Designing a minibinder against a DUF1934 domain-containing protein

The target was a DUF1934 domain-containing protein from unclassified Candidatus Epulonipiscium.

Target sequence: MDNIKLHIKEIQSYEDFQNETKYTVNAKMGKKDKTVFIRYEHEGIKVNIKVKNEKIEISQEENGISKNILIFIENKPWQYRLYTEVGNIDIKISTQKIEYSYEPLHLYLKYDVLMNEKKISTNEYHYNLDL

Starting binder sequence: MLEEKVELIFEEFIKGIKNGKDVDGDVKKLLKKINGELDEEVMKELKKLFKEIKKKKSSPFFLFNDFAPYFNELAKILKKGK

This is the structural model for those sequences.
């Protein structure tokens, strides 16, 4: 795996406000067969991104505890259920756009987050090499 | 009762976490959506909870289950206001 610097821009758009965050990380990047792996840490959260066949898998870890995997495929929703003491909430990730290249590394991801079929946000992520 | 409004409560909860600017405003929006009249002690507990939540780091790819325990505590506080 190679050491690289990534410029990351995150945009979260809600009905009545938007958040934008920009930062740079030191990341490790590798390719095995047709799968590309990107791994970095930001503010104590380890992020692992796997890209294969126009599919993005993202896993996150905090304090040695793995979190749920998020799966992004254009026009194929990914769903999970949140269980609470007052009811269950179905969360759907609807991927609008994936743009990806390996050399130079570039990743753009845009998706909607829906709660029980109601859109609550649109999220965008831009990953670019910092030379 | 609260179960009938879980989606509205959760939506305001998530917006409050992500907005990050105004705890008093977040509590007022929540109470308005559930048509709740809560005593001052319950309102103080809600404001305290939202302040604690705003200190928690979000994962870069936010997973709502990171905040499920806080949402359950919110629900307990709202039940006290009845």
């Amino acid at each position: 795996m190679d050491n690289i610097k990534l410029h990351i821009k995150e945009i979260q758009s809600y009905e009545d406000f938007q958040n934008e965050t920009k930062y740079t990380v030191n990341a490790k990047m590798g390719k095995k067969d047709k799968t590309v792996f990107i791994r970095y840490e930001h503010e104590g959260i380890k992020v692992n991104i796997k890209v294969k066949n126009e599919k993005i898998e993202i896993s996150q870890e905090e304090n040695g505890i793995s979190k749920n995997i998020l799966i992004f495929i254009e026009n194929k929703p990914w769903q999970y259920r949140l269980y609470t003491e007052v009811g269950n909430i179905d969360i759907k990730i609807s991927t609008q756009k994936i743009e990806y290249s390996y050399e130079p590394l570039h990743l753009y991801l845009k998706y909607d987050v829906l709660m029980n079929e109601k859109k609550i946000s649109t999220n965008e992520y831009h990953y670019n090499l910092d030379l | 009762m609260l179960e009938e409004k879980v989606e509205l409560i959760f939506e305001e909860f998530i917006k409050g976490i992500k907005n990050g600017k105004d705890v008093d405003g977040d509590v007022k929006k929540l109470l308005k959506k559930i048509n709740g009249e809560l005593d001052e002690e319950v309102m103080k507990e809600l404001k305290k909870l939202f302040k604690e939540i705003k200190k928690k780091k979000s994962s870069p790819f936010f997973l709502f289950n990171d905040f499920a325990p806080y949402f359950n505590e919110l629900a307990k506080i709202l039940k006290k206001g009845k």

Every structure and effect on binding described here is a computed prediction, presumably a reasonable guess, and none was measured.

Variant 1. Changing binder lysine 15 to valine and alanine 75 to tyrosine was predicted to leave binding about the same, so the starting design remained the running best. In the first helix, Val15 kept the lysine's contact with target Phe17 and added Tyr14. In the fourth helix, Tyr75 rested on target Val86 as alanine had, its larger ring finding no new partner.

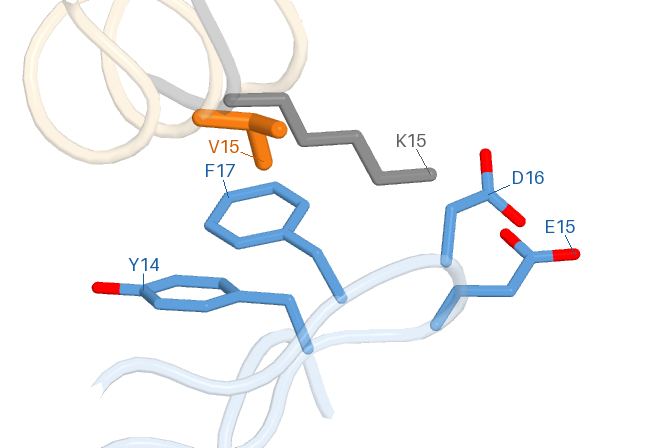
Binder lysine 15 to valine is shown near target Tyr14 and Phe17, with the old side chain gray, the new one orange and target residues blue. The close-ups each come from a single predicted structure, whose polar contacts are dashed; some don't hold up in repeat predictions, and the text doesn't count them.

Variant 2. Two replacements near the binder's amino terminus, glutamate 3 to glutamine and valine 6 to leucine, made little difference to predicted binding and were not kept. Both positions traded contact with target Val86 for Gly87, while Leu6 retained valine's contact with target Ile89. These conservative changes seemed only to slide the packing along the same surface.

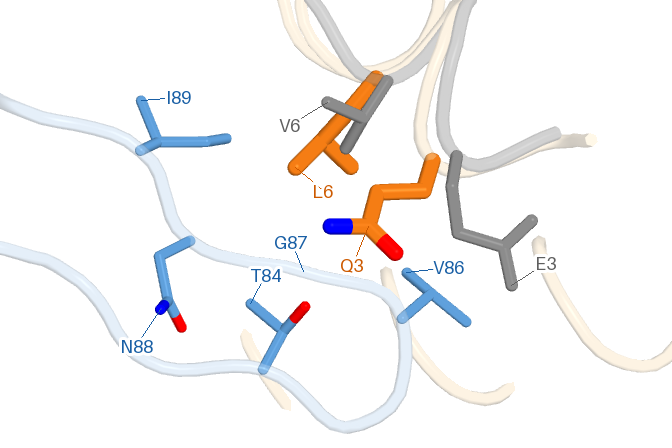
Binder glutamate 3 to glutamine and valine 6 to leucine appear beside target Val86, Gly87 and Ile89.

Variant 3. With binder lysine 18 changed to arginine and lysine 57 to glutamine, predicted binding was essentially unchanged, and the running best stood. Arg18 reproduced the lysine's packing against target Tyr14 and Phe17 and its backbone hydrogen bond to target Asn19. Gln57, in a binder loop, gave up the contact with target Glu43 at no evident net cost.

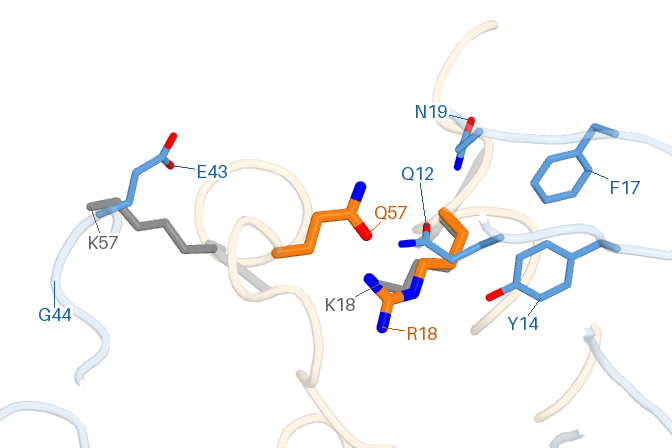
Binder lysine 18 to arginine and lysine 57 to glutamine are shown with target Tyr14, Phe17, Asn19 and Glu43.

Variant 4. Changing binder asparagine 19 to lysine and alanine 75 to isoleucine was predicted to boost binding, and both entered the running best. Lys19 still lay against target Phe17, and its positive charge added a salt bridge to Asp16. Ile75 offered target Val86 a larger hydrophobic partner, although binder Asn72 lost its hydrogen bond to the target's Glu85 backbone. Either replacement could have supplied the gain.

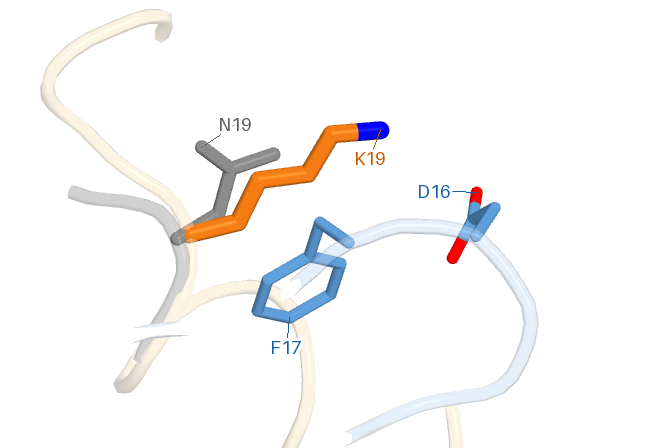
Binder asparagine 19 to lysine appears beside target Asp16 and Phe17.

Variant 5. Binder phenylalanine 61 to tryptophan, paired with isoleucine 75 to serine, was predicted to diminish binding and was dropped. From its loop, Phe61 had occupied a largely hydrophobic site formed by target Val47, Ile58, Gln60, Tyr125 and Tyr127. Tryptophan retained only Ile58 and Tyr125 and lost the backbone hydrogen bond to Gln60, suggesting a poor fit for the larger ring. Ser75 still touched target Val86, but its polarity may have added to the cost.

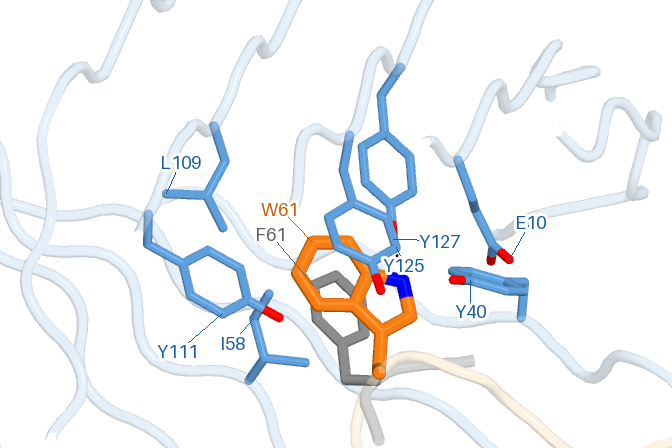
Binder phenylalanine 61 to tryptophan is shown among target Ile58, Tyr111, Tyr125 and Tyr127.

Variant 6. Changing binder leucine 2 to lysine, phenylalanine 61 to leucine and aspartate 66 to serine diminished predicted binding, so none was retained. The binder shifted, with Leu61 meeting target Val113 instead of the phenylalanine's partners. Ser66 touched target Ile45 but lacked aspartate's salt bridge to Lys67, and position 2 lost a marginal contact with target Val86. Losing the ring, the charge pair or both plausibly loosened the original fit.

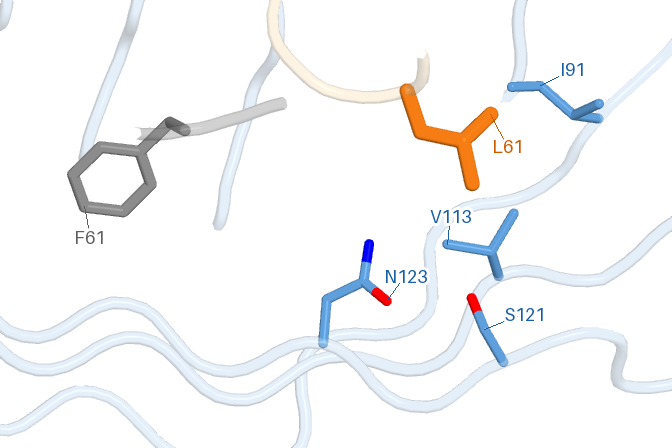
Binder phenylalanine 61 to leucine appears near target Ile91 and Val113, with the old binder laid onto the new pose.

Variant 7. Binder phenylalanine 61 to serine and phenylalanine 71 to isoleucine were together predicted to diminish binding sharply and were discarded. The binder could no longer be placed reliably, leaving no new contacts to interpret. A small polar serine probably could not fill Phe61's site by target Ile58 and Tyr125, though removing the Phe71 ring from target Thr84 may also have mattered.

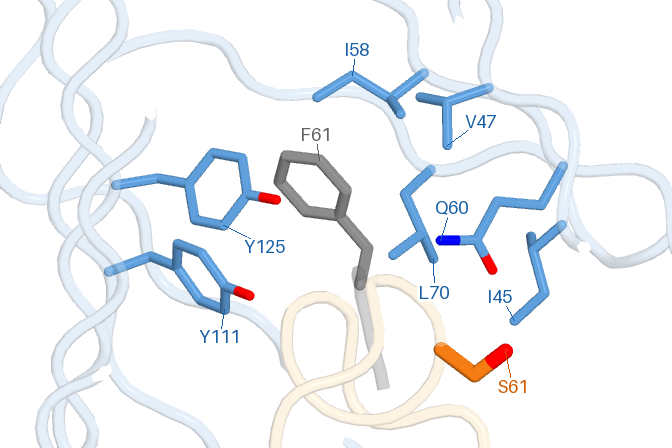
Binder phenylalanine 61 to serine is shown with target Val47, Ile58, Gln60 and Tyr125.

Variant 8. Changing binder glutamate 7 to lysine and phenylalanine 64 to lysine greatly diminished predicted binding, and the running best stayed. No dependable arrangement of the complex emerged. Glu7 had hydrogen-bonded to target Asn116, while Phe64, in the fourth helix, had nestled against target Ile91, Val113 and Ile120. Burying a charge among such hydrocarbon side chains is generally costly, making Lys64 a likely contributor.

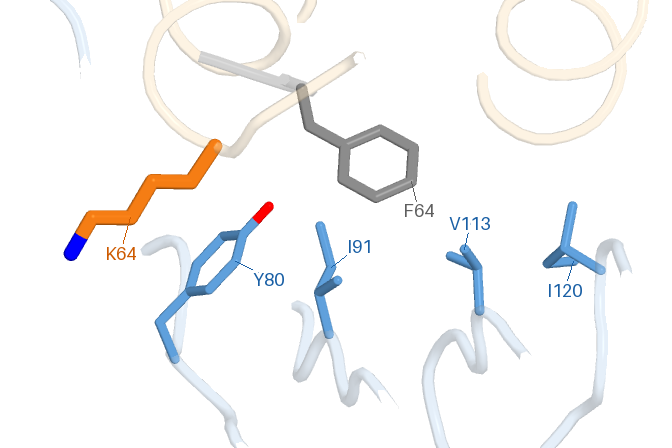
Binder phenylalanine 64 to lysine appears among target Tyr80, Ile91, Val113 and Ile120.

Variant 9. Binder glutamate 7 to lysine, now with lysine 19 to phenylalanine, was predicted to diminish binding and was not kept. Lys7 exchanged the hydrogen bond to target Asn116 for contact with the like-charged Lys118. Phe19 spread across target Gln12, Tyr14, Phe17 and Asn19, but the Asp16 salt bridge vanished, as did binder Lys18's contacts there. The loss was milder than in variant 8, hinting that Lys7 alone had not caused that collapse.

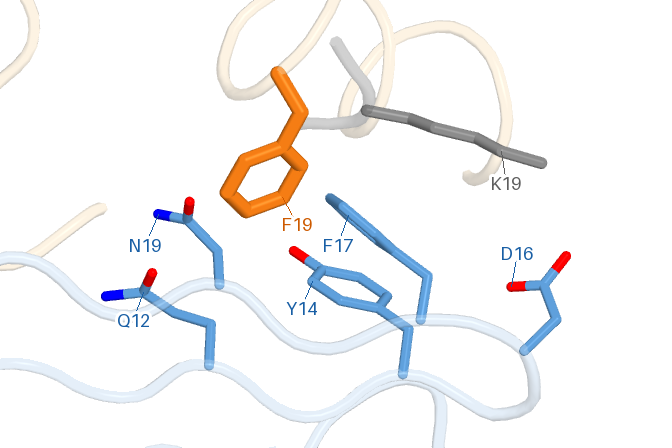
Binder lysine 19 to phenylalanine is shown beside target Gln12, Tyr14, Asp16 and Phe17.

Variant 10. Binder lysine 19 to glycine and leucine 63 to glutamine were predicted to boost binding, giving a new running best. Gly19 surrendered the salt bridge to target Asp16 and only grazed Phe17. In the loop, Gln63 kept leucine's contacts with target Lys67 and Leu70 and added a hydrogen bond to the Asn68 backbone, while binder Phe61 also reached Leu70. The amide offered a plausible explanation, but neither replacement was tested alone.

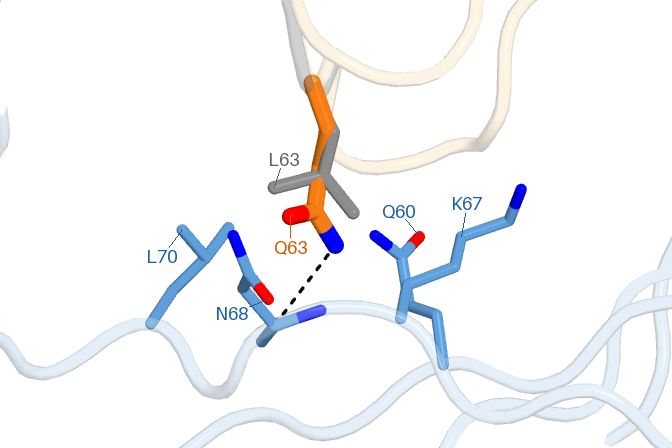
Binder leucine 63 to glutamine appears with target Gln60, Lys67, Asn68 and Leu70.

Variant 11. Changing binder glutamate 7 to leucine, phenylalanine 61 to tyrosine and aspartate 66 to tryptophan was predicted to diminish binding severely, and all were dropped. In a shifted pose, Tyr61 kept target Tyr125 but left its other partners for Glu10 and Gln12, perhaps because its hydroxyl favored polar surroundings. Leu7 and Trp66 found additional packing, but sacrificed the hydrogen bond to target Asn116 and the salt bridge to target Lys67, respectively.

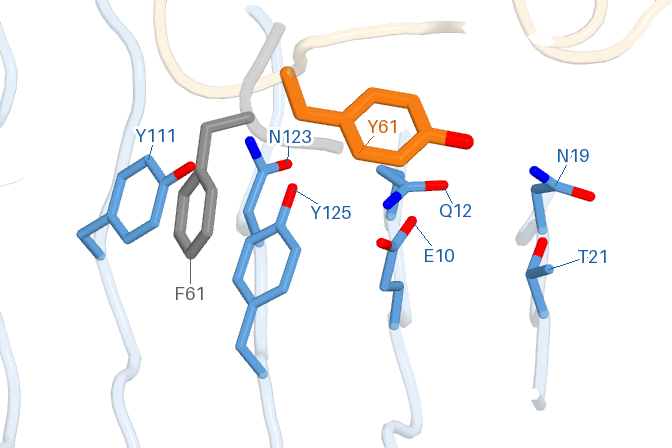
Binder phenylalanine 61 to tyrosine is shown near target Glu10, Gln12 and Tyr125.

Variant 12. Binder isoleucine 34 to threonine and proline 60 to arginine diminished predicted binding and were set aside. Arg60 traded proline's packing against target Ile45 and Val47 for contact with His42 and salt bridges to Glu10 and Glu43. Position 34, in the second helix, had no lasting target contact before or after. The contacts did not clearly explain the loss, which might have reflected a looser loop or poorer packing within the binder.

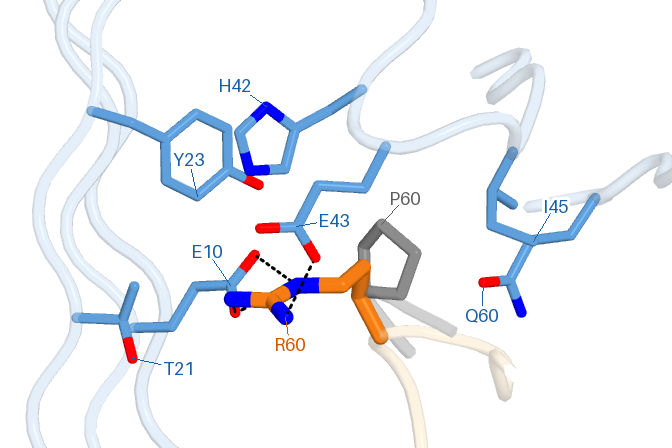
Binder proline 60 to arginine appears among target Glu10, His42, Glu43 and Ile45.

Variant 13. Changing binder glutamate 3 to serine and phenylalanine 61 to arginine was predicted to diminish binding greatly, leaving the running best in place. Glu3 had touched target Val86, and Phe61 had lain among target Ile58, Leu70, Tyr125 and Tyr127, but the variant's placement was too uncertain to read. Since position 3 had tolerated glutamine, introducing a charge at the hydrophobic site seemed the likelier cause.

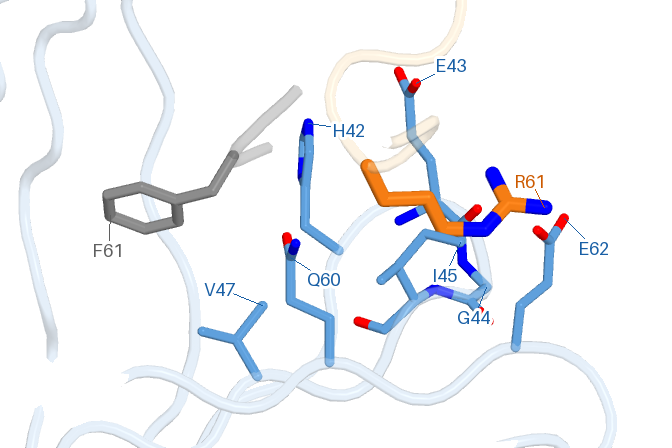
Binder phenylalanine 61 to arginine is shown near target Glu43, Val47 and Gln60, with the variant laid onto the earlier design's pose.

Variant 14. Binder valine 6 to lysine, together with alanine 68 to valine, was predicted to boost binding, and both were carried forward. Lys6 kept contact with target Val86 and Ile89, and its longer chain also reached Gly87 and Asn88. In the fourth helix, Val68 met target Leu82 and Thr84, where alanine had made no consistent contact. Binder Asn72 also regained its hydrogen bond to the target's Glu85 backbone. Both larger side chains may have filled unused space.

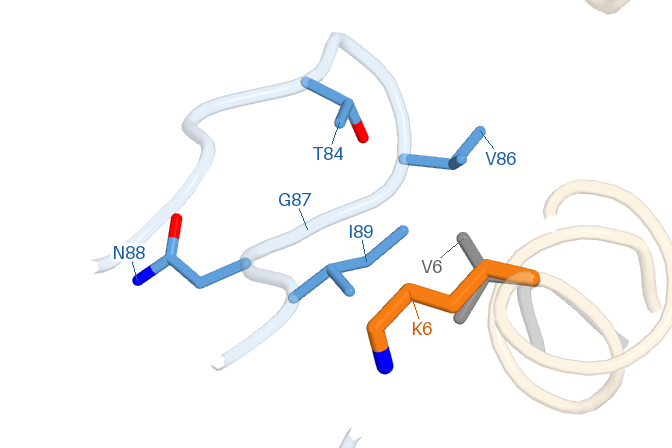
Binder valine 6 to lysine appears beside target Val86, Gly87, Asn88 and Ile89.

Variant 15. Changing binder aspartate 22 to serine and proline 60 to arginine left predicted binding about level, so neither was adopted. Loop position 22 had no steady target partner in either form. Arg60 retained target Ile45 but lost proline's contact with Val47 and backbone hydrogen bond to Tyr125. Its new salt bridge to target Glu62 may have been offset by those losses and by the positive target Lys67 nearby.

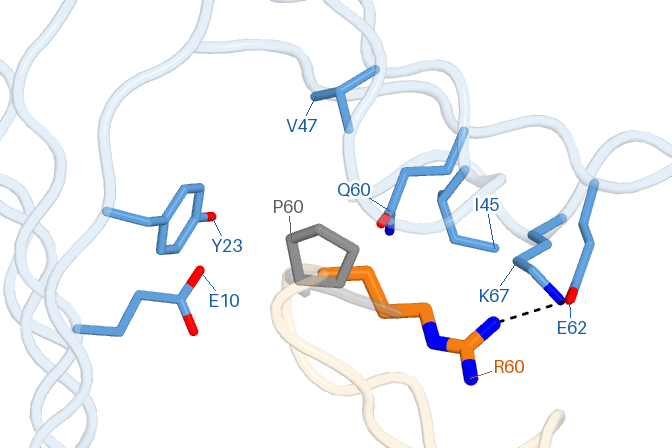
Binder proline 60 to arginine is shown with target Ile45, Val47, Glu62 and Lys67.

Variant 16. Binder glycine 19 to lysine, proline 60 to arginine and asparagine 65 to glutamine were predicted to boost binding, and all joined the running best. Lys19 restored the salt bridge to target Asp16, and Arg60 again paired with target Glu62. Where Asn65 had only brushed the target, the longer Gln65 lay against its Lys67, Asn68 and Leu82 and hydrogen-bonded to Asn68's side chain and backbone. Binder Phe61, however, lost its contact with target Ile58 and its backbone bond to Gln60. Variant 15 suggested that the gain owed more to Lys19 or Gln65 than to Arg60.

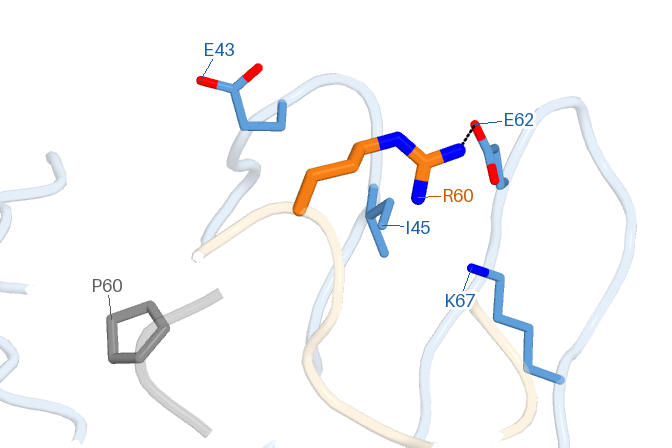
Binder proline 60 to arginine appears near target Ile45, Glu62 and Lys67, with the old binder laid onto the new pose.

Variant 17. Changing binder phenylalanine 50 to leucine and lysine 76 to arginine was predicted to diminish binding, and neither was kept. Arg76 turned a glancing contact with target Glu85 into a salt bridge. Elsewhere, binder Ile14 left target Tyr14, and binder Ser58 and Ser59 lost hydrogen bonds to target Asn19 and His42. Position 50, in the third helix, had no stable target contact, so shrinking it may have disturbed the binder's own packing.

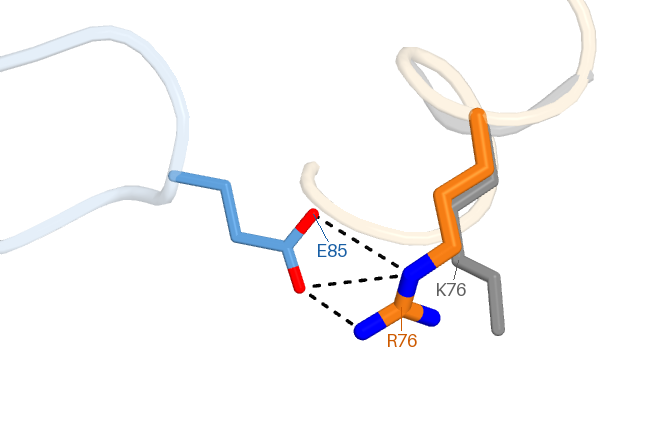
Binder lysine 76 to arginine is shown beside target Glu85, with the old binder laid onto the new pose.

The best design overall was variant 16, predicted to bind far better than the start. It carried valine 6 to lysine, asparagine 19 to lysine, proline 60 to arginine, leucine 63 to glutamine, asparagine 65 to glutamine, alanine 68 to valine and alanine 75 to isoleucine.

Final binder sequence: MLEEKKELIFEEFIKGIKKGKDVDGDVKKLLKKINGELDEEVMKELKKLFKEIKKKKSSRFFQFQDFVPYFNELIKILKKGK

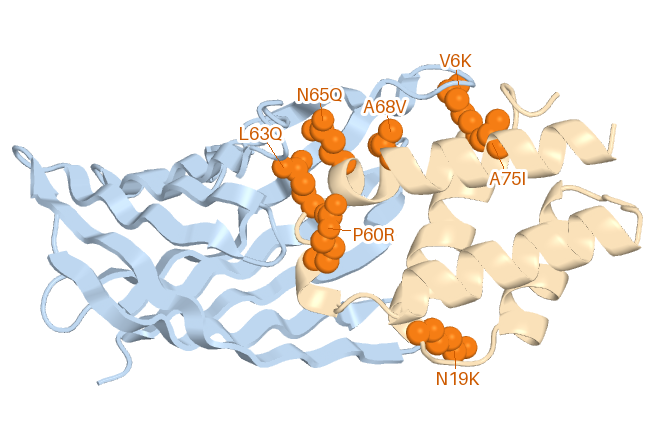
The whole final complex is shown with the target pale blue, the binder pale orange and side chains that differ from the start as orange spheres.

The predictions favored a binder that laid phenylalanines on the target's hydrophobic strands: Phe10 against target Leu82, Ile89 and Met115, Phe64 against target Ile91, Val113 and Ile120, and a loop phenylalanine against target Ile58 and Tyr125. Binder Phe61 initially held that last site, but Phe62 occupied it in the confidently modelled final complex. Binder Val68, Phe71 and Ile75 extended the nonpolar packing across target Leu82, Thr84 and Val86.

Around this core, the predictions favored polar side chains with specific partners. These included glutamines at binder positions 63 and 65, hydrogen-bonded to target Asn68, and a long Lys6 lying along target Val86 to Ile89. Binder Glu11, Lys19 and Asp66 complemented target Lys118, Asp16 and Lys67, respectively, although an added salt bridge did not guarantee a gain.

The predictions disfavored every variant that replaced binder Phe61, Glu7 or Asp66, put a charge at position 64, or reduced the hydrophobic side chains at positions 34 and 50. Because replacements always came in groups, these preferences remained inferences, but together they favored preserving the phenylalanines and adding modest packing and hydrogen bonds around them.